User: The target is the sce7726 family protein from Vibrio parahaemolyticus.

Target sequence: MKEYRNEYVYKNAIAEKIVKGRHKMANVAYFTEFRVRKTIADCVVVNGCSTAYEIKTEFDTFYRLKHQLESYRQVFEKVNIVVPESKLSKLKREVDDSIGILVLTNRYTFEEVQPSSIHTDSLKHNLVFDCLNKNEIFDI

Starting binder: MREIRSRFRRKDGSEGTLNVIPYGVEDPEELFDFLKAIYKLLLKSGASEEETAKVVKELAKELL

This is the structural model for those sequences.
Amino acid sequence: MKEYRNEYVYKNAIAEKIVKGRHKMANVAYFTEFRVRKTIADCVVVNGCSTAYEIKTEFDTFYRLKHQLESYRQVFEKVNIVVPESKLSKLKREVDDSIGILVLTNRYTFEEVQPSSIHTDSLKHNLVFDCLNKNEIFDI
Amino acid sequence: MREIRSRFRRKDGSEGTLNVIPYGVEDPEELFDFLKAIYKLLLKSGASEEETAKVVKELAKELL
Repeated sequence: MKEYRNEYVYKNAIAEKIVKGRHKMANVAYFTEFRVRKTIADCVVVNGCSTAYEIKTEFDTFYRLKHQLESYRQVFEKVNIVVPESKLSKLKREVDDSIGILVLTNRYTFEEVQPSSIHTDSLKHNLVFDCLNKNEIFDI
Repeated sequence: MREIRSRFRRKDGSEGTLNVIPYGVEDPEELFDFLKAIYKLLLKSGASEEETAKVVKELAKELL
């Protein structure tokens, strides 16, 4: 009997193994349920670049996936999809090689089936920092 | 494990949560890049420039 894991199990696995387990040498920011435009990214992690993780559990379909990926690529530098093993073959047929694929195994570990490609924002020196008073930031 | 949790308000009145784990010692340039990435994401999530600046400045105080 295969056990169906809800989205909460996946979110906890990302927090535990990716956010807290992979980034111990640098500051890490993360968001859950990150709203952007008309979509909600399940998890976003920032430590050198922004990475969105979209969870498709055993209960989910891929019906909205193309729209979700189009939205995330406009905002995040990397996009990963997290699935159980049972959905891996279908997912591979639905995404290109720029989209990362992670499997949450039945042993509660992540297997990286396909790495995500980095989409670098051309405006690396955001003018917004010119609006922030550098004296206020560094004088604290 | 120390975690810094900040809430931010969007222009439409909804709220989001930002979580930061200060694992590392960063030089000023790396800290700037980290804060800039967060600032950009808060704006794209619908926070005003004023709210975003406030949240980022408070975070900077915690990290410095």

Expert: Every structure here, and every gain, loss or tie in binding, is computed rather than measured.

User: Should L41I+L64F bind worse than the starting binder?

Expert: Yes, it is predicted to bind worse. In the binder's first helix, I41 keeps leucine's contacts with target F34 and F76 but trades S50 for F31. At the binder's tail, F64 settles against target F138. Elsewhere, binder Y23 and G24 lose hydrogen bonds to target K20 and N27, which may outweigh that packing.

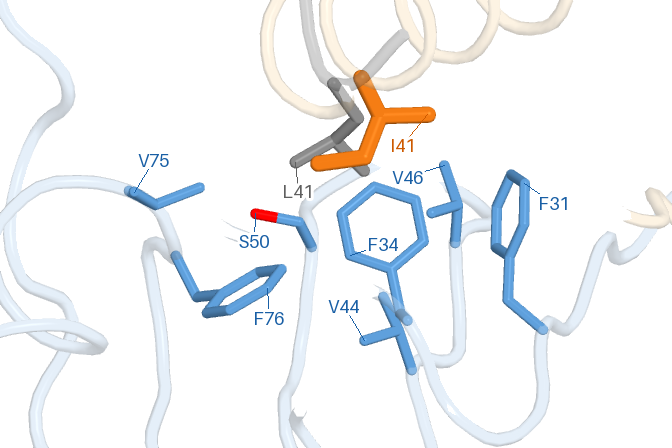
L41I beside target F31, F34, S50 and F76, with the old side chain gray, the new one orange and target residues blue. These views use one predicted model apiece and draw its polar contacts as dashes; the text follows the consensus of the predictions, so the two can differ.

User: What is L18K+I21S likely to do to binding?

Expert: Likely diminish it greatly, with no reliable bound structure predicted. Both sit on the binder's second strand. In the parent sequence, L18 rests on target F31, while I21 lies against target K20 and Y30 and pairs backbones with V28. Polar replacements probably strip away hydrophobic support for this pairing.

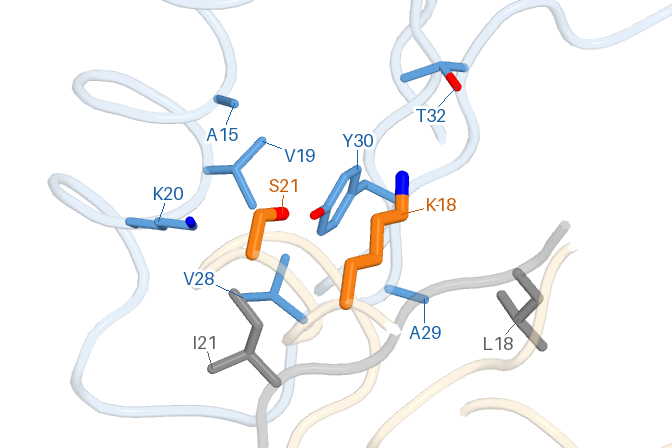
L18K+I21S laid onto the parent's pose, near target K20, V28 and Y30.

User: Does F34L+S45G improve recognition of the target?

Expert: No, predicted recognition worsens. Binder F34, in the first helix, covers target N27, V28, A29 and V46, whereas leucine reaches only N27 and V46. Glycine gives up binder S45's hydrogen bond to the target R35 backbone and may loosen the helix. Either swap could be responsible.

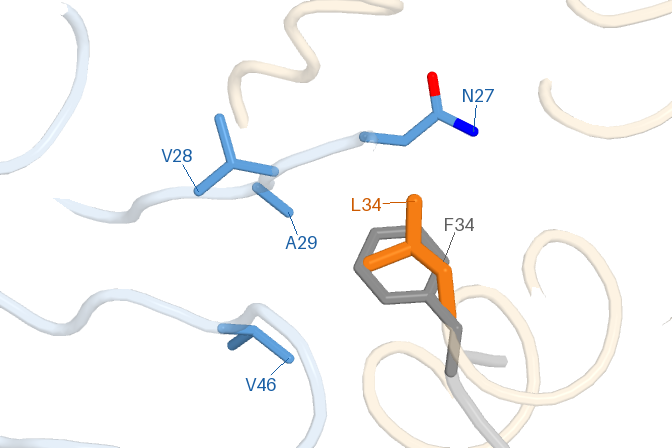
F34L with target N27, V28, A29 and V46.

User: Briefly: I21F+I38F and binding?

Expert: The pair severely impairs predicted binding, leaving no dependable pose. Binder I21 on the strand and I38 on the first helix both meet the target's V28 to Y30 stretch, with I38 against little A29. Aromatic rings may be too bulky there.

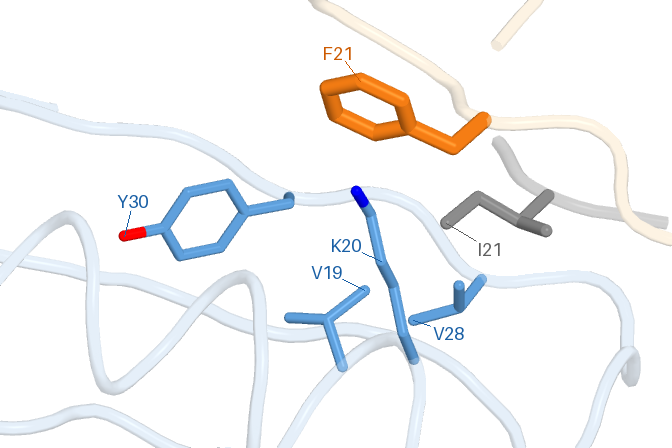
I21F among target V19, K20, V28 and Y30.

User: Does F32Y+L41F help or hurt?

Expert: It hurts in the prediction. In the binder's first helix, Y32 keeps target F129 and K134 but trades F138 for I137. Binder F41 adds target F31, V44 and V46, yet binder F34 loses target V46 and binder S45 loses its hydrogen bond. The larger ring may gain contacts at its neighbors' expense.

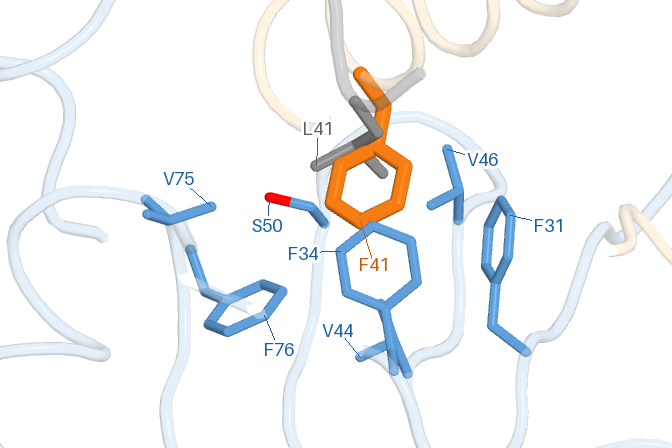
L41F near target F31, F34, V44, V46 and F76.

User: Would F34W+L42K bind less well than the parent sequence?

Expert: Yes, it is predicted to be far worse, and no trustworthy complex emerges. Tryptophan may overfill binder F34's site by target A29 and V46. Lysine brings a charge where binder L42, further along the helix, lies on the nonpolar ring of target F31.

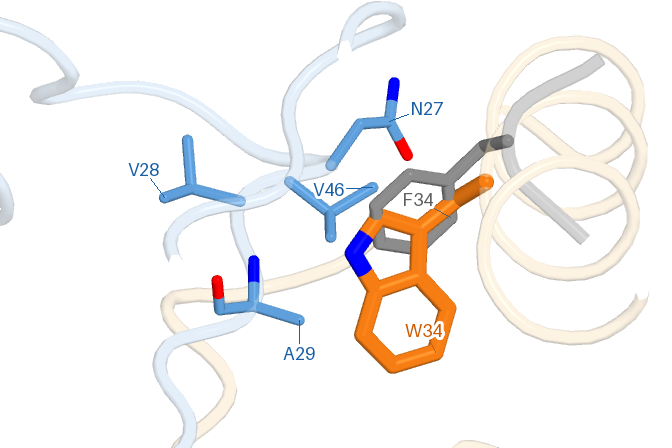
F34W with target N27, V28, A29 and V46.

User: What should R10M+F34Y do to binding?

Expert: Weaken it sharply, according to the prediction, which finds no convincing pose. Methionine removes possible repulsion between binder loop residue R10 and target R35, but replaces a side chain that packs there. Tyrosine adds a hydroxyl at binder 34. Alongside the tryptophan result, this suggests limited room, though neither swap is tested alone.

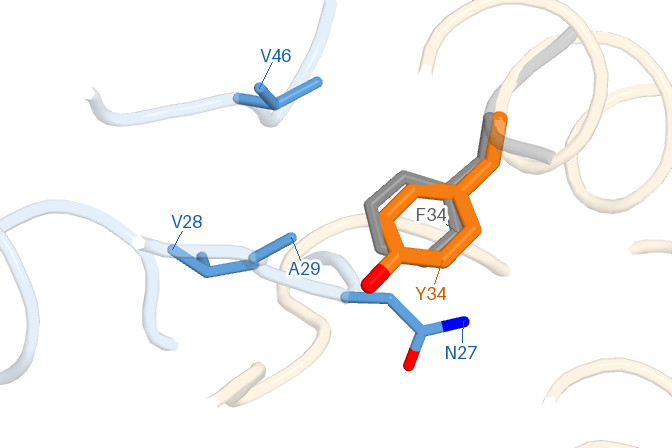
F34Y laid onto the parent's pose, beside target N27, V28, A29 and V46.

User: Is the target better recognized with E26Y+S45R?

Expert: No, computed recognition is far worse, with the binder's placement uncertain. Binder E26 is in a loop with no consistent target contact. Binder S45 fits against target F34 and the R35 backbone, so a long, positive arginine is the likelier culprit, through crowding or repulsion.

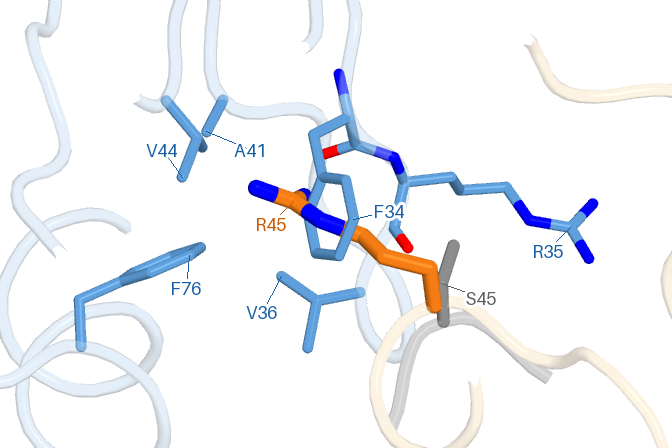
S45R laid onto the parent's pose, near target F34, R35 and V36.

User: In short, L35I+A53W and binding?

Expert: Little predicted effect. Binder L35 only grazes target F129, while isoleucine packs against I137. In the binder's second helix, W53 spreads over target L132, E136 and I137, where alanine merely brushes L132. The added packing brings no clear gain, so the parent sequence stays.

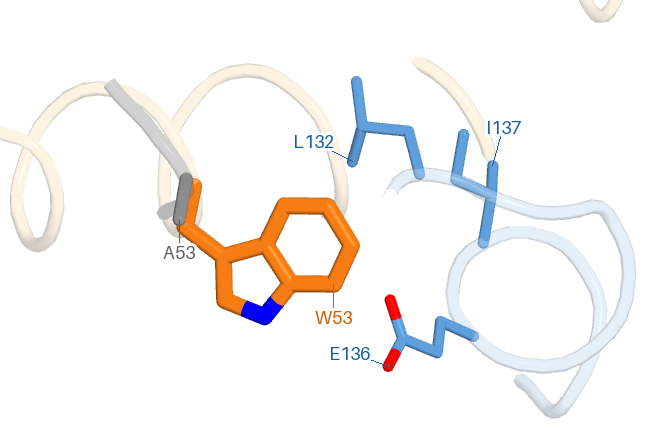
A53W with target L132, E136 and I137.

User: Is F32Q+F34V a help or a hindrance?

Expert: Neither, as modelled. Binder Q32 only skims target F129, and binder V34 hardly reaches target N27 and V46. A new salt bridge from binder E3 to target K20 and a hydrogen bond from binder E30 to target N27 may compensate, although other polar links disappear. Neither ring appears indispensable, but the swaps are not kept.

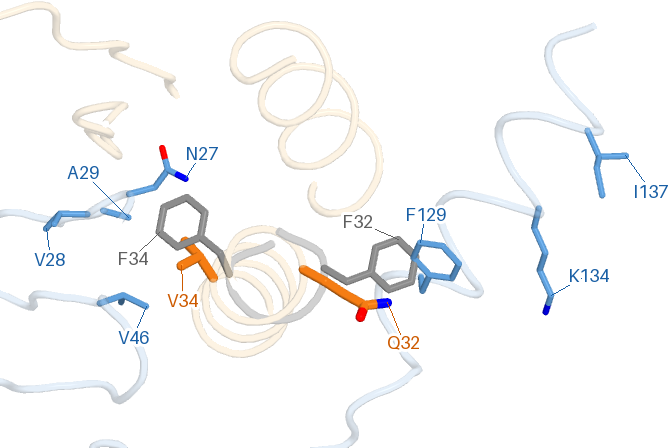
F32Q+F34V near target N27, V46, F129 and K134.

User: Should Y23K+A37E bind worse than the parent sequence?

Expert: No, it is predicted to bind better, and it becomes the parent sequence. In the loop after the binder's second strand, K23 gives up tyrosine's contacts with target K20, K24 and V28 but keeps the backbone hydrogen bond to N27. In the first helix, A37 hardly reaches target V46, whereas E37 packs on it and hydrogen-bonds to target S50. That reach may outweigh sitting near the like-charged target E77, though the credit belongs to the pair.

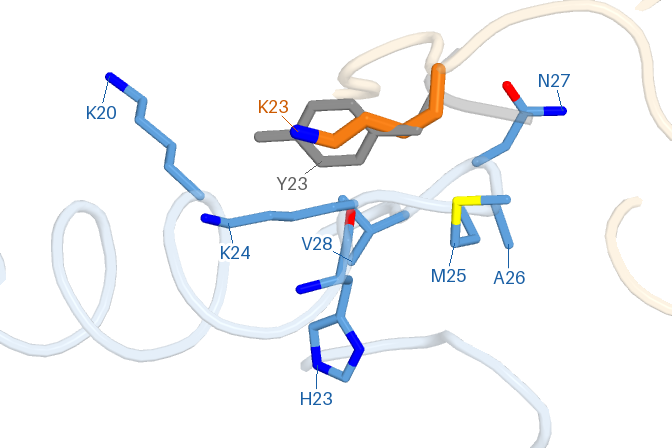
Y23K beside target K20, H23, A26 and N27.

User: What is G24D+K44A likely to do?

Expert: Likely enhance binding, so both swaps carry forward. Binder G24 brushes target N27, while D24 has no lasting contact. In the first helix, K44 packs against target V75, which alanine only grazes, along with R35, V36 and L123. The contacts do not explain the gain, though alanine may steady the helix.

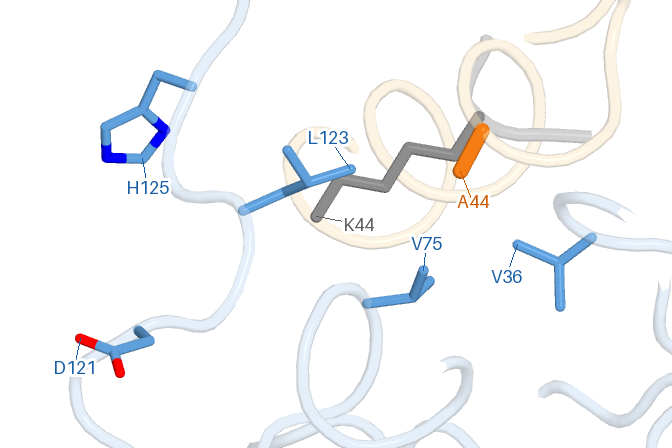
K44A near target V36, V75 and L123.

User: Does V25I+K40E confer improved recognition?

Expert: No, modelled recognition worsens. Binder loop residue 25 loses its faint touch on target N27. Helix position 40 shifts from brushing target S122 and L123 to brushing H125 and N126, and binder Y39 loses target V128. Another negative charge near binder E37 and target E77 may be unwelcome.

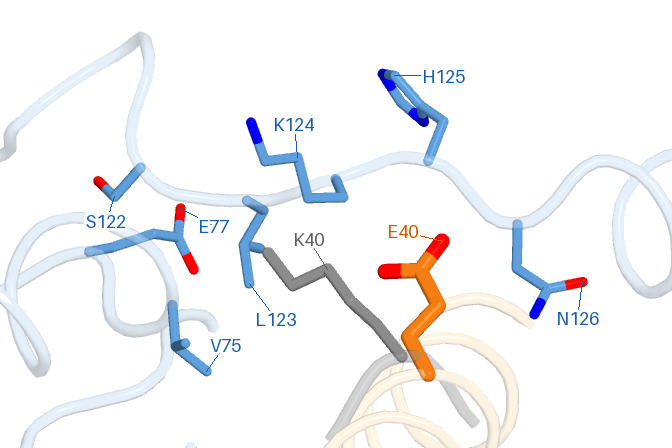
K40E near target E77, S122, L123, H125 and N126.

User: Briefly: L35F+L64V and binding?

Expert: No appreciable effect is predicted, and the parent sequence stands. Binder F35 turns a light touch on target I137 into packing, and binder V64 rests on target F138 as leucine does. As with isoleucine at 35, closer packing on I137 brings no evident benefit.

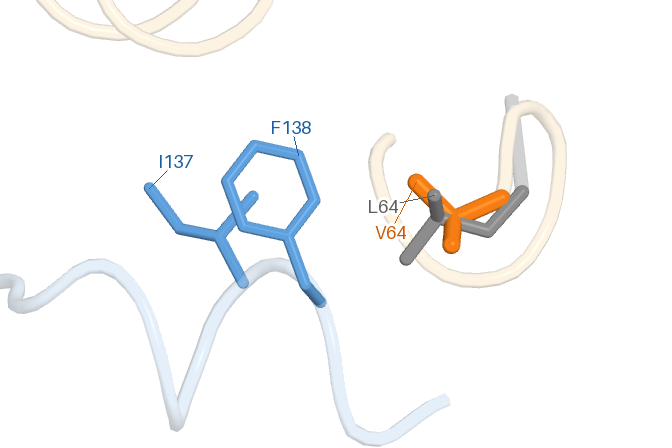
L64V with target I137 and F138.

User: Does Y39L+L42I help or hurt?

Expert: Neither, by the prediction, so it is not adopted. In the first helix, binder L39 meets target L132 instead of tyrosine's V128 and F129, while binder I42 stays on target F31. Both sites remain hydrophobic, which may be enough.

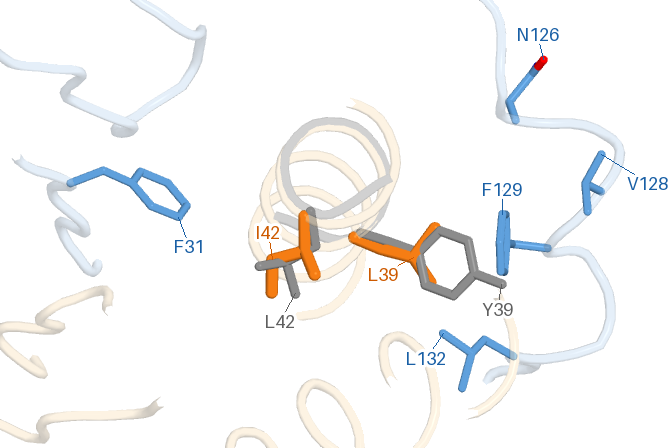
Y39L+L42I near target F31, V128, F129 and L132.

User: Would S14P+L18V bind worse than the parent sequence?

Expert: No, it should bind better by the prediction, and both swaps are kept. Binder P14 packs against target R35, which serine only brushes, and may stiffen the loop between the binder's strands. Binder V18 keeps leucine's contact with target F31, and valine's branched shape suits a strand. Either or both may contribute.

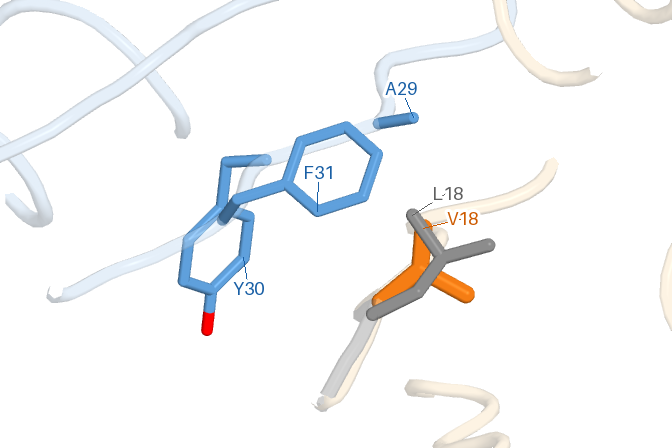
L18V beside target A29, Y30 and F31.

User: Which design is best overall?

Expert: The one carrying S14P+L18V+Y23K+G24D+A37E+K44A. It is predicted to bind far better than the starting binder, with a confidently modelled interface.

Its sequence: MREIRSRFRRKDGPEGTVNVIPKDVEDPEELFDFLKEIYKLLLASGASEEETAKVVKELAKELL

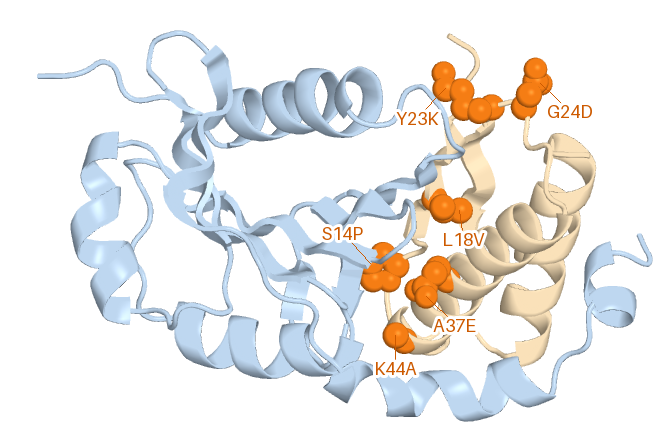
The final complex, with the target pale blue, the binder pale orange and side chains that differ from the start as orange spheres.

User: What does this target want from a binder?

Expert: The predictions favor a strand that pairs with target V28 and Y30 through binder I21 and N19, backed by a hydrophobic helix face. Target F31 suits nonpolar partners: valine or leucine at binder 18, and leucine or isoleucine at 42. The best design keeps binder I38 on target A29, L41 on target F31, F34 and F76, and the small S45 hydrogen-bonded to the target R35 backbone. Binder F34 covers target V46, and binder F32 and Y39 cover the patch around target F129, though smaller residues are tolerated at all three in some pairings.

Around this core, the predictions favor binder P14 by target R35, K23 by target N27, E37 by target V46, and D24 and A44 at the margins. They disfavor variants with lysine at binder 18 or 42, serine or phenylalanine at 21, tyrosine or tryptophan at 34, phenylalanine at 38, isoleucine or phenylalanine at 41, glutamate at 40, and glycine or arginine at 45. Every swap comes paired with another, so these preferences are inferences about single positions, and extra contacts alone do not reliably improve predicted binding.